# Redesigning a minibinder for a cyanobacterial four helix bundle protein

The target was a four helix bundle protein from the Cyanobacteriota/Melainabacteria group.

Target sequence: MKFKDISIPGYQNEDIRKTEKSDTQSRKSDKKEPIVPRHERLWVWRKAHELMILIYNLCKKLPKQEYYRLIDQIQRSSKSVADNIAEGNSSYYFNNKIKSYYVSRKEAGETQGHIREMENKRYINSDLSEAMISEYEEVMRGINGLINKVCQLRDLYNSKGSKRT

Starting minibinder: DDDDDDDFDSLLFTAFRPLRLFVVLLARSDDSDDDDLRRRFFRLYRSFRRFVDDARRDDSASSEDGRRKLRRAGRALAALAAALAKKKRR

A model of the two together, with the target as the first chain:
Amino acid sequence: MKFKDISIPGYQNEDIRKTEKSDTQSRKSDKKEPIVPRHERLWVWRKAHELMILIYNLCKKLPKQEYYRLIDQIQRSSKSVADNIAEGNSSYYFNNKIKSYYVSRKEAGETQGHIREMENKRYINSDLSEAMISEYEEVMRGINGLINKVCQLRDLYNSKGSKRT
Amino acid sequence: DDDDDDDFDSLLFTAFRPLRLFVVLLARSDDSDDDDLRRRFFRLYRSFRRFVDDARRDDSASSEDGRRKLRRAGRALAALAAALAKKKRR
């Protein structure tokens, strides 16, 4: 039994399957319709993903002595920002969503530290460093927005006696 | 809400394509002649970032005037990046 999707208990939520355009099969004449994962519709995920790609391209120019050091660290942290947004978006329980989004925000802050290290090691100039750090500030603001929405929804469900925590 | 997200996403991404191009070009450039294009690009980029940050704080990015200013700044950033790319081809 393979789960292509997240096998977290929250994934078994029937609402997730309905939001994949329940009439996708009814469009049989267009059987090759693209499936866009839900998290790819989030601007915050797309920006985090593009920043990860930018960092990947930037790391190609770093000296090989950084391969198992700064390169490994920044590629891991920048990837983790995007991955935890996707994980949070796919999680069923509000508290699990919030936890994943907090990890993403933490990893964005760590990535900013690695960017500053690139600047201090003179791999990039301060203009580029400040630009990338600013873009991660915007990502963190977007993650805060996601967290706030989940917290508000959780609080609403709790006030109605829901057990969806 | 999808429409709002798409519009704002478009504005947020106007700087990313030029920024990626500059990553490649800045790493190749030690030439002081390129410093002028670099300074102009990042001066405009900082103005763009400040405008976005202010608009989010004040919620004025939803105005039609604010969106128009963001698109104009994004096009100017793309033009500067393209000019640098053309210069670096030879």

All structures and binding effects described here were predicted by computer, not measured in experiments.

## The faces of binder helices 1 and 2

Round 1 tested F13->Y + F42->R. The binder's F13, in helix 1, packed against target R46 and K47, while F42, in helix 2, lay against target D127, L128 and A131. The variant ranked far lower than the parent sequence, the best design so far. It yielded no reliable binding pose. Placing a charge against the greasy L128 and A131 may have been costly, though either replacement could have been responsible.

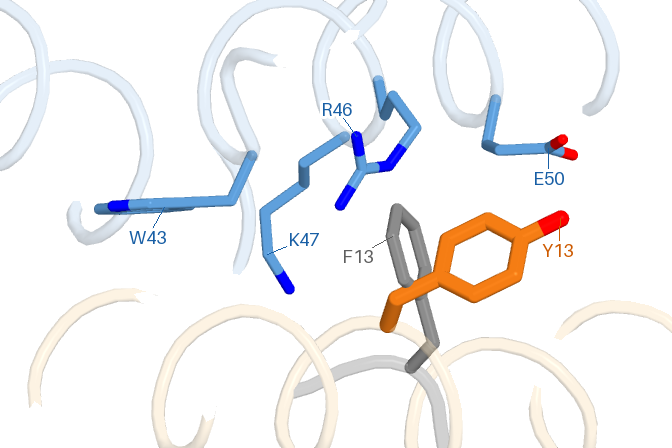
F13->Y overlaid on the earlier pose near target W43, R46, K47 and E50, with the old side chain gray, the new one orange and target residues blue. These views use one predicted model apiece and draw its polar contacts as dashes; the text goes by what most predictions agree on, which may be fewer bonds.

Round 2 made A27->D in helix 1, where the alanine touched target K61. The ranking hardly moved, and the parent sequence stayed. The aspartate still lay against K61 in a shifted pose but formed no salt bridge, so opposite charges alone apparently offered little.

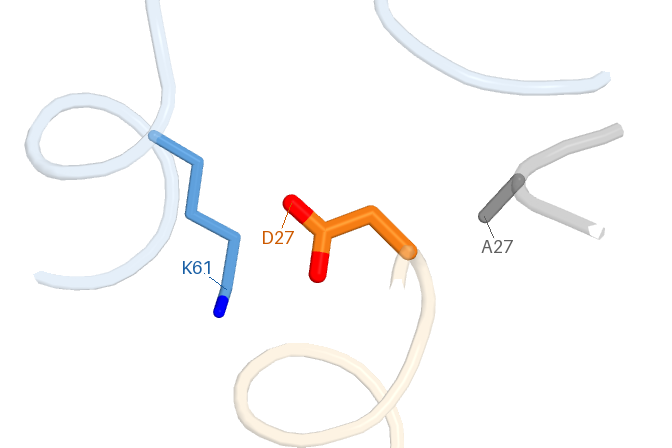
A27->D beside target K61.

Round 3 combined V24->Q + R56->I. The binder's V24, in helix 1, had no consistent contact, whereas R56, in helix 2, formed a salt bridge with target E138. Predicted affinity was essentially unchanged, and neither replacement was kept. Q24 grazed target N57 and I56 grazed E138, suggesting that this salt bridge was dispensable.

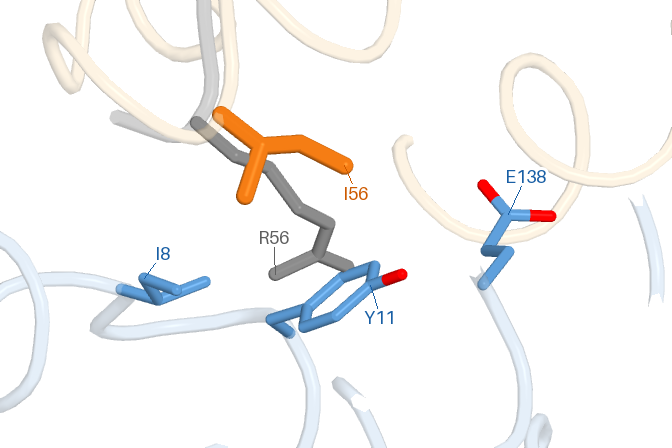
R56->I near target I8, Y11 and E138, with the old binder overlaid on the new pose.

Round 4 tried R38->T + F42->D in helix 2. R38 paired with target D127, next to the patch covered by F42. This combination was expected to reduce affinity sharply and was dropped. No dependable pose emerged, plausibly because it removed both a positive partner and an aromatic ring while bringing a negative charge near D127.

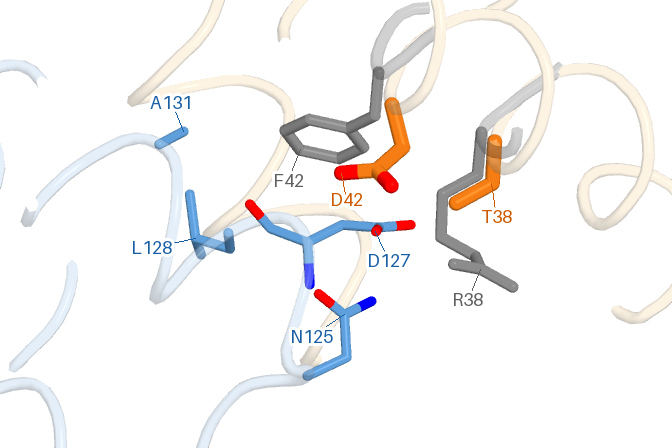
R38->T + F42->D overlaid on the earlier pose near target N125, D127, L128 and A131.

Round 5 introduced F13->M + R20->I in helix 1. F13 rested on target R46 and K47; R20 formed a salt bridge with target E50 and touched L54. The variant ranked far higher and became the parent sequence. M13 only brushed K47, while I20 packed against E50 and L54. As the pose shifted, binder L19 moved from target L54 to E135, and binder R49 drew away from the like charges of target K47 and R141. Hydrophobic packing and reduced repulsion may have outweighed the lost salt bridge, but neither replacement could be credited alone.

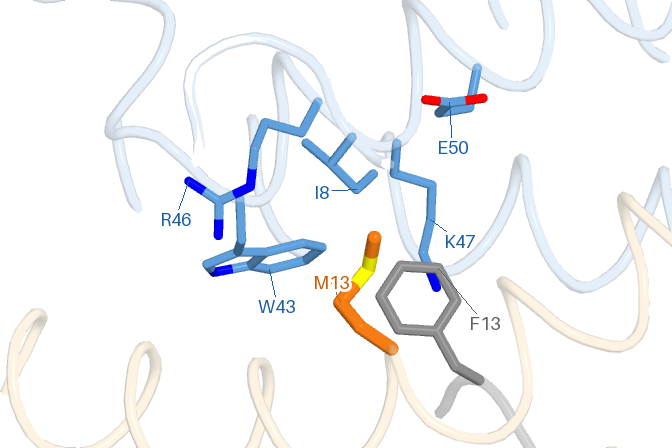
F13->M near target W43, R46, K47 and E50.

## Around target L128 and A131

Round 6 paired L19->Q + F42->L. The binder's L19, in helix 1, packed against target A131 and E135, and F42 still covered D127, L128 and A131. A much lower ranking left the parent sequence in place. The pose could not be modelled reliably; a polar glutamine and a smaller leucine may together have covered this patch poorly.

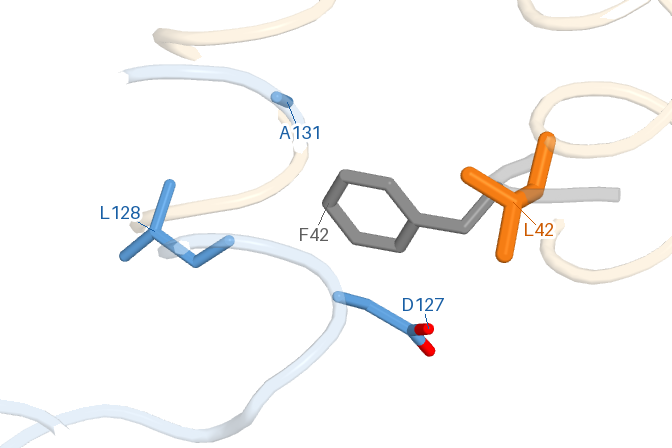
F42->L beside target D127, L128 and A131.

Round 7 tested L21->V + F42->H, changing a helix 1 leucine with no regular contact and the same phenylalanine. The pair was expected to reduce affinity greatly and was discarded. Again the pose was uncertain. Histidine, smaller and more polar than phenylalanine, seemed the likelier cause, though valine also favors helices less than leucine does.

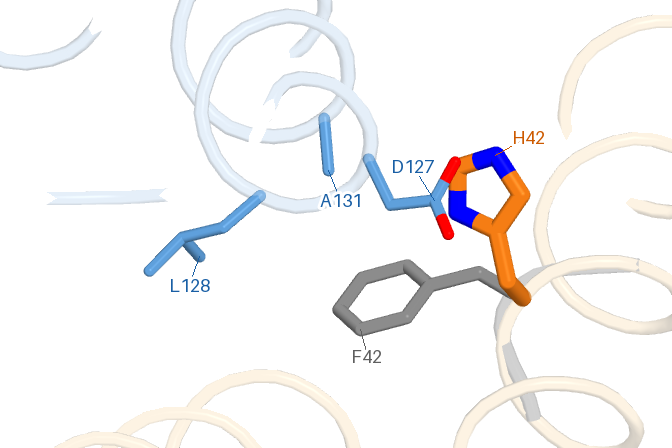
F42->H overlaid on the earlier pose near target D127, L128 and A131.

Round 8 made V24->A + F42->Y. By then V24 lightly touched target L54 and N57, and F42 retained its contacts. The variant ranked about level with the parent sequence, which was retained. In a shifted pose, A24 had no consistent partner and Y42 packed against D127 and L128. Tyrosine probably preserved what mattered here, a broad six-membered ring.

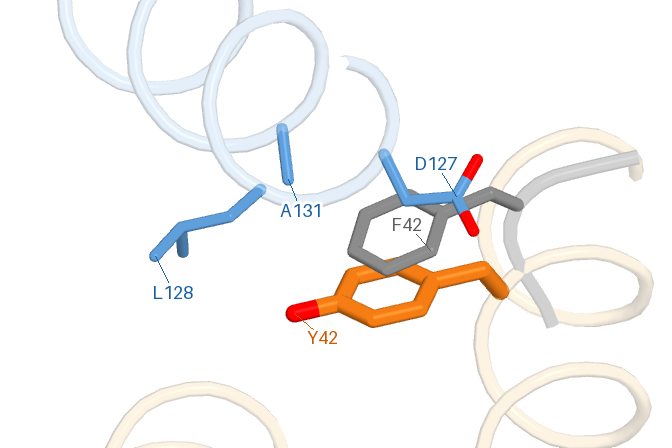
F42->Y beside target D127, L128 and A131.

## Around target W43, E135 and E138

Round 9 tested D9->G near the start of helix 1, where the aspartate then formed a salt bridge with target R141. The replacement was expected to enhance affinity and was carried forward. G9 barely reached target W43, but the pose shifted and the binder's acidic N-terminal loop gained contacts: D1 paired with target R38, and D2 paired with R164 and touched L153. Glycine's flexibility may have let the loop settle against these positive charges.

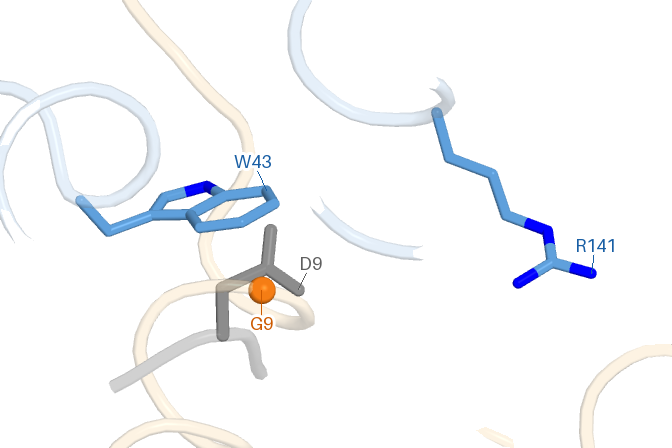
D9->G near target W43 and R141.

Round 10 made R49->V in helix 2. The arginine packed against target E138 and formed a salt bridge with it, although it also lay near the positive R141. The variant ranked far lower and was set aside. V49 merely grazed target S134, binder D53 came near the like charge of E138, and the loop lost several contacts. Arginine's reach and charge were probably worth more than any repulsion from R141.

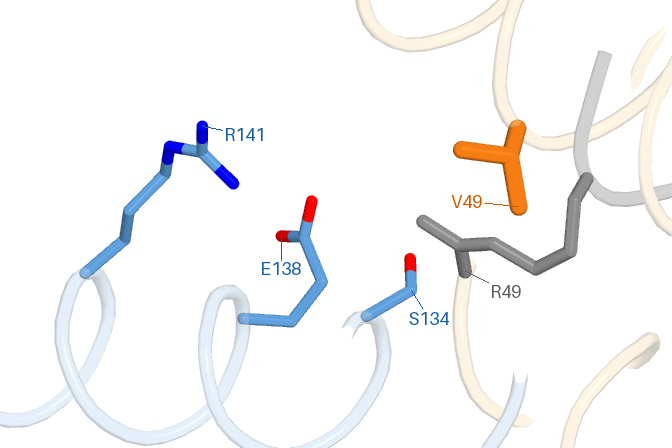
R49->V near target S134, E138 and R141.

Round 11 combined D4->T + F16->L. Binder D4, in the loop, lightly touched target L42, L146 and K149; F16, in helix 1, sat among K47, E50, L51 and E135. The pair was expected to reduce affinity and was not adopted. T4 brushed only K149, while L16 kept the same neighbors in a shifted pose. The D1 and D2 contacts from round 9 disappeared. Either a less acidic loop or looser packing by leucine could explain the decline.

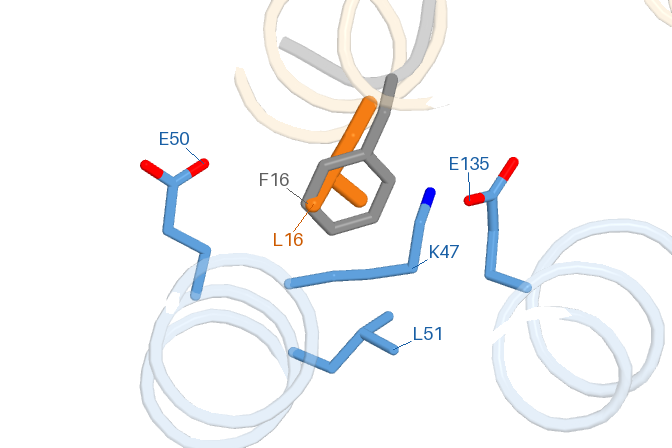
F16->L among target K47, E50, L51 and E135.

Round 12 tried G9->F + L12->K in helix 1, where the old residues barely touched target W43 and E138, respectively. The result ranked far below the parent sequence, which stood. F9 did pack against W43, and K12 formed a salt bridge with E138. However, the pose shifted, those D1 and D2 contacts were lost, and binder R49 and D53 approached like charges at target K47 and E138. The local gains apparently came at the expense of the overall fit.

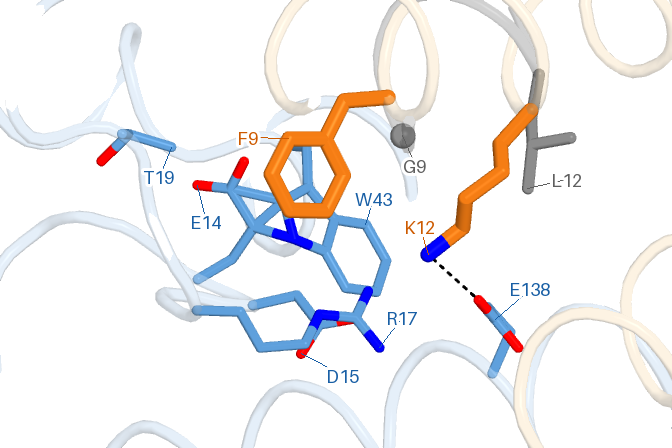
G9->F + L12->K near target E14, D15, W43 and E138, with the old binder overlaid on the new pose.

Round 13 tested G9->A + Y45->F. G9 lay at the edge of target W43; Y45, in helix 2, packed against target A131 and hydrogen-bonded to E135. A large reduction in affinity was predicted, so both were left behind. No trustworthy pose was found. Phenylalanine lacks the hydroxyl for that hydrogen bond, and alanine restricts the backbone more than glycine, so either could have contributed.

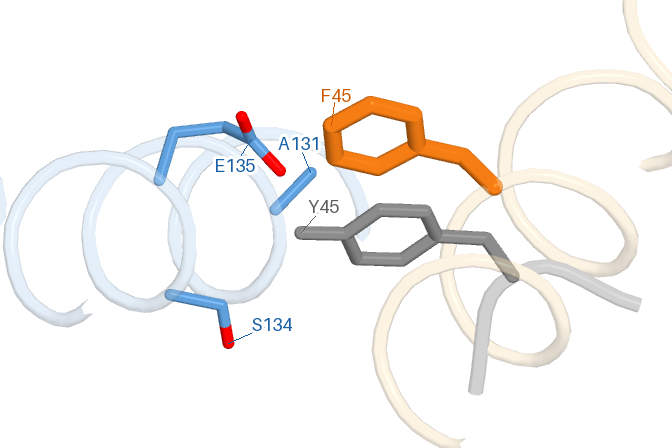
Y45->F near target A131, S134 and E135.

## Along the target helix from W43 to K61, and beside D127

Round 14 introduced V24->T + A27->I in helix 1. V24 skimmed target L54 and N57, and A27 made a backbone hydrogen bond with K61. Ranking higher, this variant became the parent sequence. T24 barely touched L54, whereas I27 kept the hydrogen bond and packed against N57, L58 and K61. The added hydrophobic contact probably offset a lost salt bridge between binder R17 and target E50, although the two replacements were not tested separately.

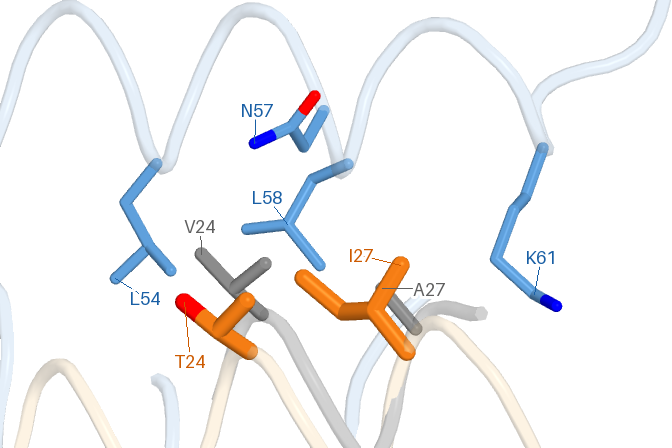
V24->T + A27->I near target L54, N57, L58 and K61.

Round 15 made F42->R + Y45->K in helix 2. F42 lay against target D127 and L128, and Y45 contacted A131 and E135. The pair was expected to reduce affinity severely and was not retained. It gave no credible pose, suggesting that positive charges could not stand in for the two rings, even with acidic residues nearby.

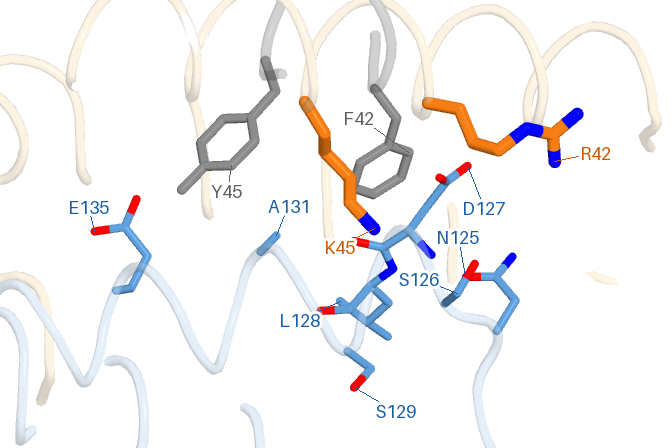
F42->R + Y45->K overlaid on the earlier pose near target D127, L128, A131 and E135.

Round 16 tested M13->S in helix 1, where the methionine by then packed against target W43 and K47. It ranked lower, and methionine stayed. S13 made no consistent contact, the pose shifted, and binder D3 lost its hold on target K97 and Y101. Serine was probably too short and polar to cover the tryptophan and the carbon chain of the lysine.

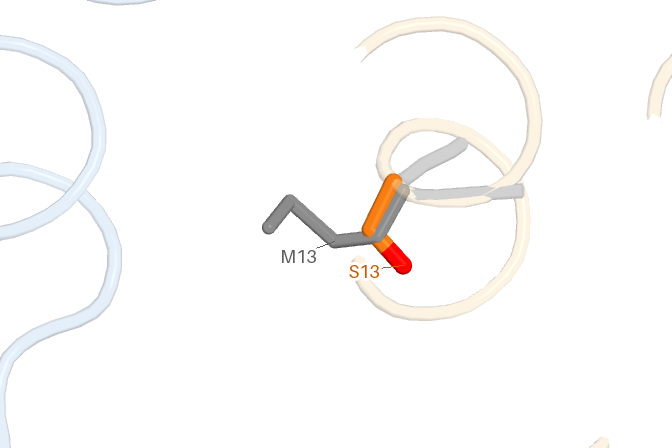
M13->S, with the old binder overlaid on the new pose and no target residue close enough to show.

## The interface as a whole

The best design came from round 14 and carried D9->G + F13->M + R20->I + V24->T + A27->I. It ranked far higher than the starting minibinder, and its interface was predicted with confidence.

Final minibinder: DDDDDDDFGSLLMTAFRPLILFVTLLIRSDDSDDDDLRRRFFRLYRSFRRFVDDARRDDSASSEDGRRKLRRAGRALAALAAALAKKKRR

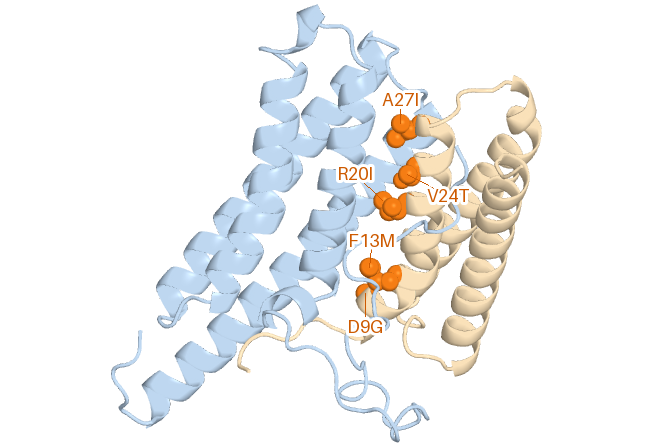
The final complex, with the target pale blue, the binder pale orange and side chains that differ from the start as orange spheres.

The predictions favored a hydrophobic face on binder helix 1: M13 against target W43 and K47, F16 against L51, L19 against A131, I20 and V23 against L54, and I27 against L58. Binder position 24 appeared tolerant. Glycine was preferred at position 9, following an acidic loop that reached target W43, K97, Y101 and K149.

On binder helix 2, they favored phenylalanine or tyrosine at position 42 against target L128, tyrosine at 45 for A131 and E135, and arginine at 49 for E138. The evidence for positions 16, 19, 20, 27, 42 and 45 rested largely on paired replacements.

The predictions argued against charged or smaller residues at binder position 42, short side chains at 13 or 49, and added bulk or salt bridges that disturbed the rest of the interface.